The surface this binder covers is a stretch of beta sheet on a lipocalin-like protein, with hydrophobic and charged side chains side by side and loops around the rim. The binder is a helical miniprotein of 92 residues.

Here is the target: MKKTAKVLVLMLSMTSIQSCQKDTSFLITENSVGPLSQTTKVSELESVFAQDSIVQDTTAIKLGDSNKKIEVFEKGGKHLLTLTPSSDSIPTIENIRIHDPRYVSENGIGLQSTFKDIEKNYKSKKIVTTLNSIVIFPKGSNLYFTIDKQELPSELRFTTSTIEAVQVPDEAKIKYLMLGWE

And here is the starting design: GVRELLERAAEALERAAELVGDEDAKREAFDALDEAYRELKKIPGQRMHRHGIMTVIEAMRDVDPDDPDYAEKARSEWERFAEAFRKLAAEQ

Predicted starting complex, target first:
């Protein structure tokens, strides 16, 4: 029904993006984020995101490409993604920061997930401590997560020591959700 | 080597913290972090450190320059990220 309705009302669906596209347009996999794939070239982004707005940092273009970011906005201004292009001669995307909570992985992991959800879905991981946050790198996944130390018990908020998974509250919220395709 | 690249990332963050509010210094710090990222890409087994650099870059982009407390927030955060990179470098 949903796929058939999409095909039958193609012209009308251009004005409504919330219906059938939610199930596939906001899916994160190890090698894709909605319509964006790991092999998508920067030159193809306008086609891939034809129903969205793409904003490239013009300051970075004038100063070279080392800090170039590409921002993807939904119609209406909702920030969807920040894309970091690769430095190759024909650039692809090497990092994606997720801004919209509709994006979820096949395991249901998204910006509204907690540490409990991460623990349930990723048994082996590396936790790196910074002064302001921890960064979690699941083994075997291109996803990685940042949790602000404000989510931790107060005695851990200023430590530089290794923080173990058992010390992180189940309800700790994700600050950054990223996919790395280096 | 890996230690040296992590130390260069820390140095770039320290310079950005010292020169907070200077857009050229901030841009140079982003350039240095991006260079460290690209050089670490040439070394096997450095995915974690590269993603750590990316996380710092996004944190630096998130501090609103129109925030009345921008200078204090940015300096504090840049300094603390630099300390983290120096710790990681010392473990190499």

Every structure, and every verdict on whether binding rises, falls or holds, is computed rather than measured.

The binder lays helix 3 across the sheet. Toward one end, its M48 and H51 rest against target F137; toward the other, its E58, R61 and D62 pair with charged target residues. Helices 2 and 4 add contacts on the flanks. We compare each candidate with the best design so far, and its mutations carry forward only if it ranks higher.

## Candidate 1: M54->H

For M54->H, the affinity prediction is a decline from the starting design. Methionine, in the middle of helix 3, lies against target T84 and N95, and so does histidine. A rigid, polar ring may fit there less comfortably, and binder R47 loses its salt bridge to target E182, but the contacts offer no clear cause.

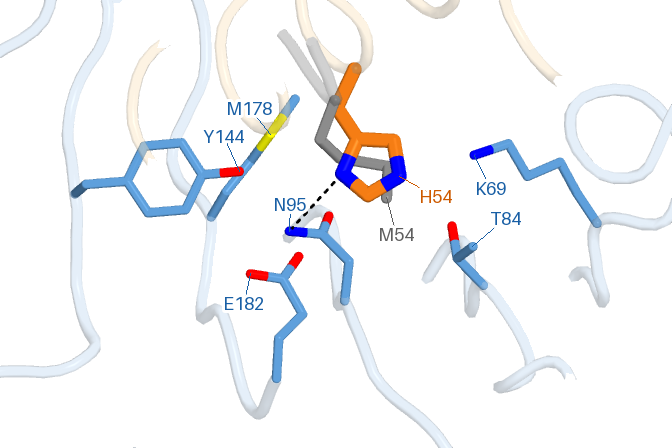
M54->H, with the old side chain gray, the new one orange, and target residues including T84 and N95 blue. Here and below, any dashes link polar atoms that lie close in one sampled model; only those that persist from model to model count as bonds in the text.

## Candidate 2: F30->M

Engineered into the starting design, F30->M is predicted to preserve binding. Both side chains only graze target N67 from helix 2, so there seems little to gain or lose. We keep phenylalanine.

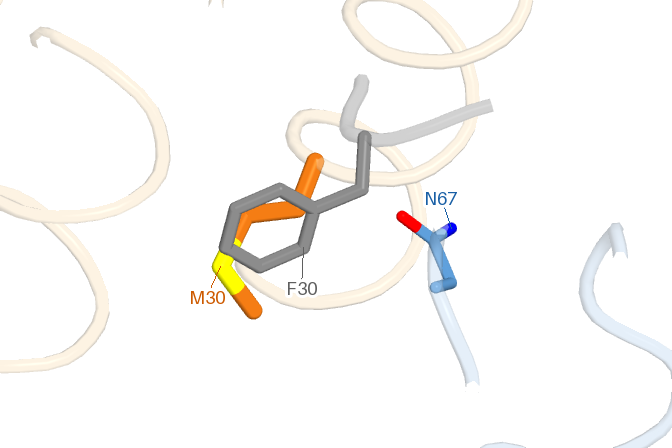
F30->M beside target N67.

## Candidate 3: D62->N

As far as modelled binding goes, D62->N is highly detrimental. The helix 3 aspartate forms a salt bridge with target R97 and a hydrogen bond with Y176. Asparagine, similar in shape but uncharged, hardly engages either. Other links go too, including the bridge from binder E58 to target K69, which suggests that D62 steadies a wider network.

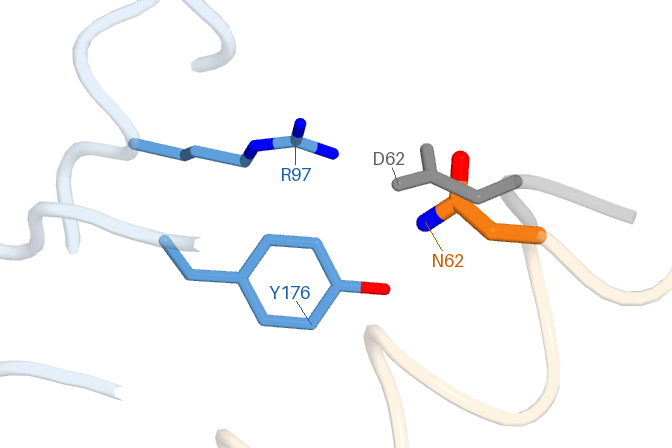
D62->N with target R97 and Y176.

## Candidate 4: R61->W and D62->Y

Together, R61->W and D62->Y leave us with a much weaker predicted binder. Tryptophan still leans on target K69 but cannot replace arginine's salt bridge to E71. Tyrosine hydrogen-bonds to target E71 and T82, abandoning R97 and Y176. The new bonds apparently cannot repay the lost charge pairs, though we cannot divide the blame between the mutations.

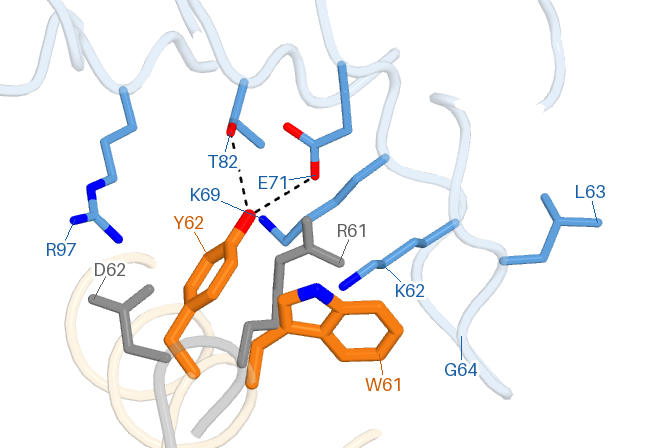
R61->W and D62->Y among target K69, E71, T82 and R97.

## Candidate 5: R47->P

For R47->P, computed affinity shows no real departure from the starting design. Arginine, early in helix 3, bonds to the backbone of target S141 and pairs with E182. Proline makes no lasting contact, while binder Y37 gains a hydrogen bond to target E94. The arginine's contacts look dispensable, and proline is often tolerated where a helix begins. Without a gain, R47 stays.

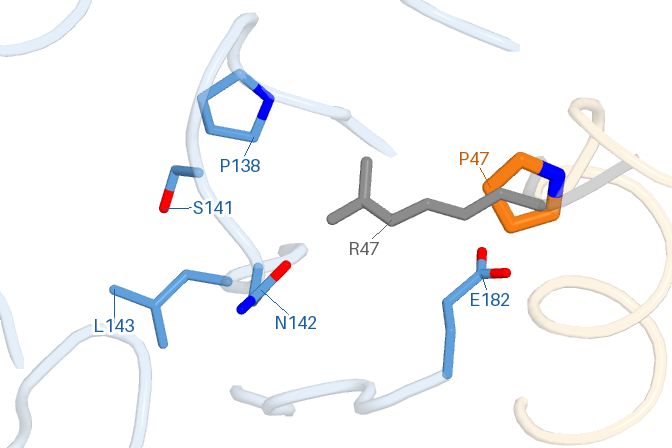
R47->P near target S141, N142 and E182.

## Candidate 6: R61->E

Built into the starting design, R61->E is predicted to loosen binding greatly. Arginine pairs with target E71. Glutamate finds a salt bridge with target K69 instead, but brings negative charge close to D57 and E71, and the binder shifts on the surface. Repulsion from those acids probably outweighs the new pair.

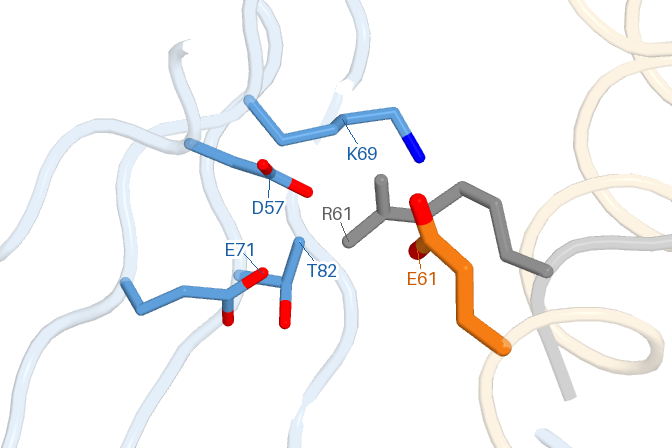
R61->E with target D57, K69 and E71.

## Candidate 7: D62->S and E83->H

For expected binding, the combination of D62->S and E83->H is detrimental. Serine hydrogen-bonds to target R97 but gives up the salt bridge and the contacts with Y176. On helix 4, histidine loses glutamate's contact with target L131. Either could contribute. The drop is smaller than with D62->N, perhaps because serine retains a hold on R97.

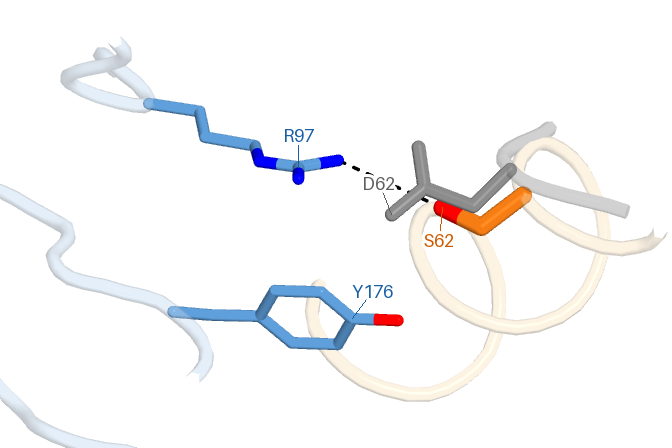
D62->S beside target R97 and Y176.

## Candidate 8: E83->F

E83->F leaves us with a stronger predicted binder. Glutamate rests against target L131, whereas phenylalanine reaches both L131 and T160, on separate loops. A nonpolar ring plausibly suits the leucine better than a charged group does, and it covers more of the rim. This becomes the best design so far.

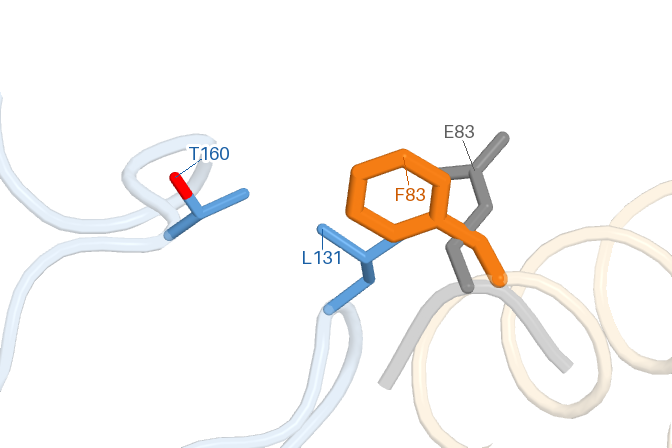
E83->F with target L131 and T160.

## Candidate 9: R27->F and R61->N

The affinity forecast for R27->F with R61->N is a steep decline from the best design so far. Binder R27, on helix 2, only brushes target K62, and phenylalanine finds no stable partner. Binder R61 now bridges to both target D57 and E71, while asparagine merely skims K69. Those lost bridges are the likelier cause, although this pair does not isolate them.

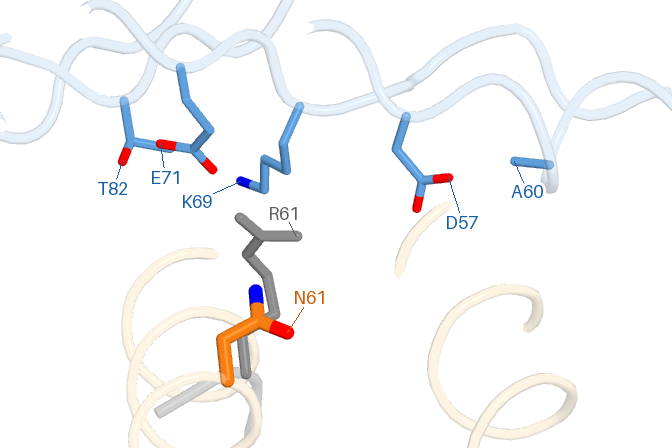
R61->N among target D57, K69 and E71.

## Candidate 10: R61->D and K73->R

Introduced together, R61->D and K73->R sharply loosen modelled binding. Position 73, on helix 4, has no persistent target contact with either side chain. Aspartate at 61 trades the bridges to target D57 and E71 for one to K69. This echoes R61->E and suggests again that an acid is poorly suited here.

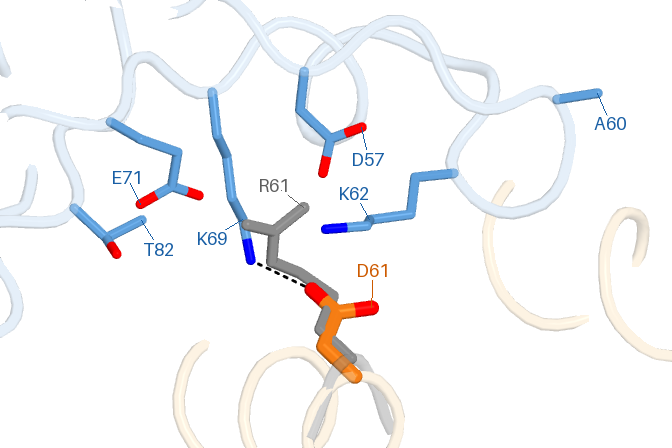
R61->D near target D57, K69 and E71.

## Candidate 11: E58->Q

As far as predicted binding goes, E58->Q is very damaging. Glutamate reaches from helix 3 to form salt bridges with target K69 and R97. Glutamine preserves the packing against target R97 and M178 but loses both bridges, and binder R61 loses its bridge to target E71. With shape nearly unchanged, we can infer that the negative charge matters.

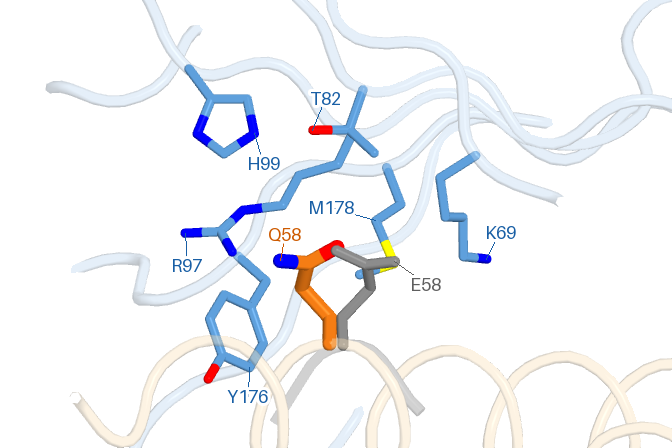
E58->Q with target K69, R97 and M178.

## Candidate 12: D62->E

D62->E makes for a weaker binder in the calculation. Glutamate keeps the salt bridge to target R97 and the hydrogen bond to Y176, and even adds packing against that tyrosine. The contacts therefore do not explain the loss; the longer side chain may have to strain to reach the same partners.

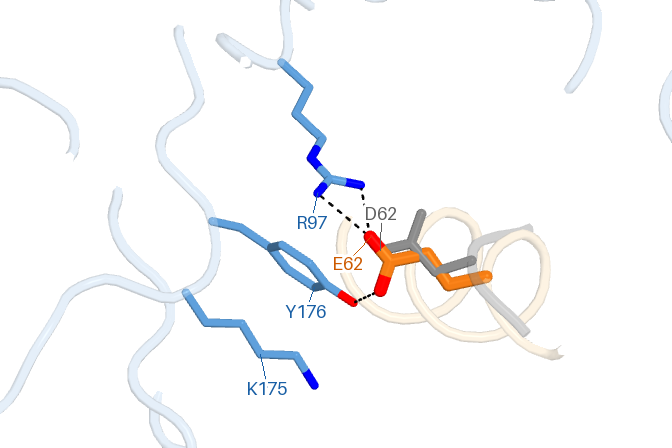
D62->E beside target R97, K175 and Y176.

## Candidate 13: G52->F

For G52->F, the affinity prediction is an improvement over the best design so far. Glycine offers the target no side chain at this point on helix 3. Phenylalanine settles onto target V128, T130 and V135, and binder L88 also comes against V128. The ring probably fills a vacant, largely hydrophobic space, and replacing glycine may steady the helix. We carry F52 forward alongside F83.

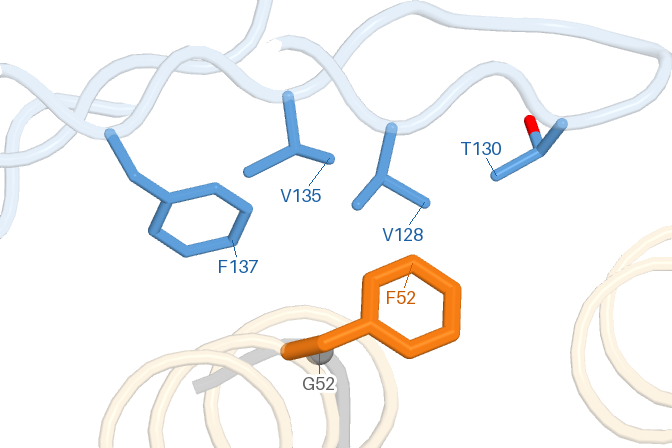
G52->F with target V128, T130, V135 and F137.

## Candidate 14: K41->R and R50->E

Added to the best design so far, K41->R and R50->E are expected to preserve binding. On helix 2, arginine keeps lysine's salt bridge to target E94 and adds a hydrogen bond to the backbone of W181. On helix 3, glutamate loses the contact R50 makes with target E182. The effects may be small or may cancel, and neither mutation is kept.

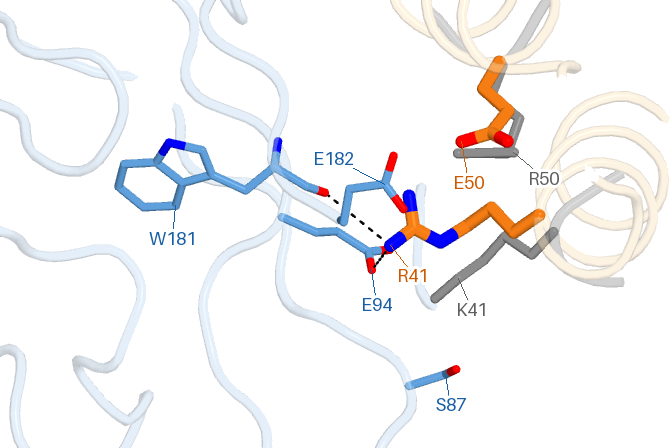
K41->R and R50->E near target E94, W181 and E182.

## Candidate 15: R47->S

In terms of computed binding, R47->S is neutral. In this design arginine touches and hydrogen-bonds to target N142, while serine scarcely reaches E182. Hydrogen bonds appear elsewhere, including one from binder K87 to target T162. As with proline, the interface seems to manage without this arginine, but the best design so far stands.

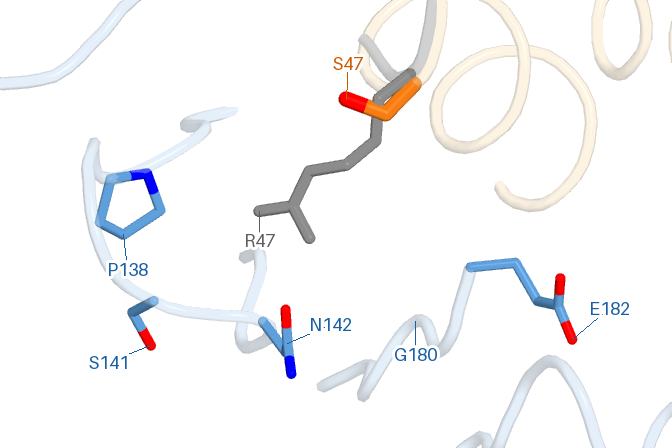
R47->S with target S141, N142 and E182.

## Candidate 16: R80->S and F83->Q

R80->S and F83->Q together give a stronger predicted binder. On helix 4, arginine lies against target L131 and N132. Serine hydrogen-bonds to the backbone of both, and to T130. Glutamine keeps phenylalanine's contact with target L131 but lets go of T160. Elsewhere, binder S76 bonds to target N132, and binder F52 reaches target F137.

A small polar residue may let the helix sit closer to this loop, but neither mutation is tested alone, so the credit belongs to the pair. Both carry forward.

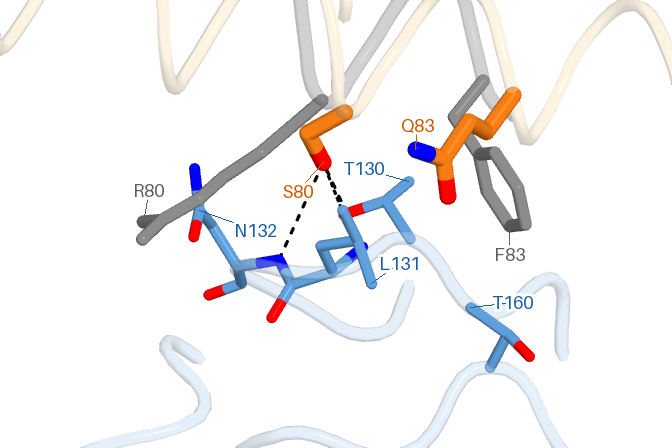
R80->S and F83->Q among target T130, L131, N132 and T160.

## Candidate 17: F30->M

For F30->M in this new setting, predicted affinity is about level with the best design so far. Phenylalanine now rests on target L63; methionine instead meets N67 and bonds to it through its own backbone. Meanwhile, binder D31 and D34 approach the like-charged target D65, and helix 4 loses some hydrogen bonds. Gains and losses may balance, and F30 stays.

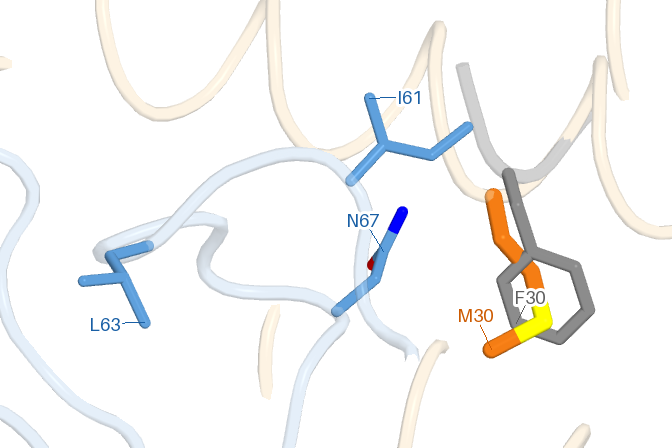
F30->M near target I61, L63 and N67.

## The overall design and its lessons

The best design overall is candidate 16: GVRELLERAAEALERAAELVGDEDAKREAFDALDEAYRELKKIPGQRMHRHFIMTVIEAMRDVDPDDPDYAEKARSEWESFAQAFRKLAAEQ

It differs from the start by G52->F, R80->S and E83->Q. Its predicted binding is far better, and its interface is modelled with confidence.

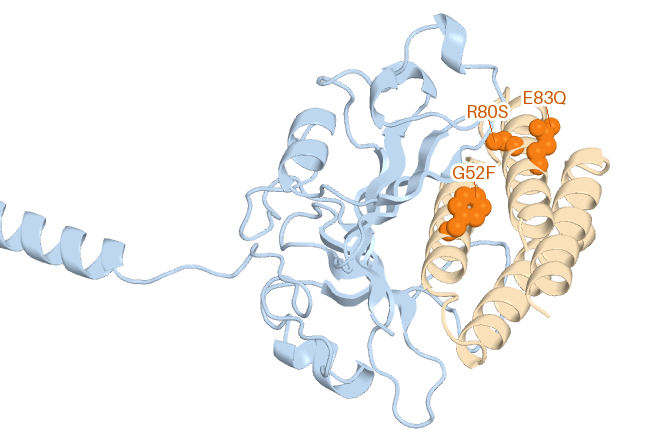
The final complex, with the target pale blue, the binder pale orange, and the side chains that differ from the start as orange spheres.

So what does this target want? The predictions favor a precise charge pattern on binder helix 3: glutamate at 58 for target K69 and R97, arginine at 61 for target D57 and E71, and aspartate at 62 for target R97 and Y176. They also favor a large hydrophobic side chain at 52, joining binder M48 and H51 over the patch around target V128 and F137, and methionine over histidine at 54.

On helix 4, they favor serine at 80 paired with glutamine at 83, against the target loop from T130 to N132. With arginine still at 80, phenylalanine beats glutamate at 83. Binder positions 30 and 47 tolerate the substitutions tried, as do 41 and 50 when changed together.

The predictions argue against removing the charge at binder 58 or 62, reversing it at 61, or putting bulky aromatics at 61 and 62 together. At 62, even lengthening the acid by one carbon is expected to cost binding.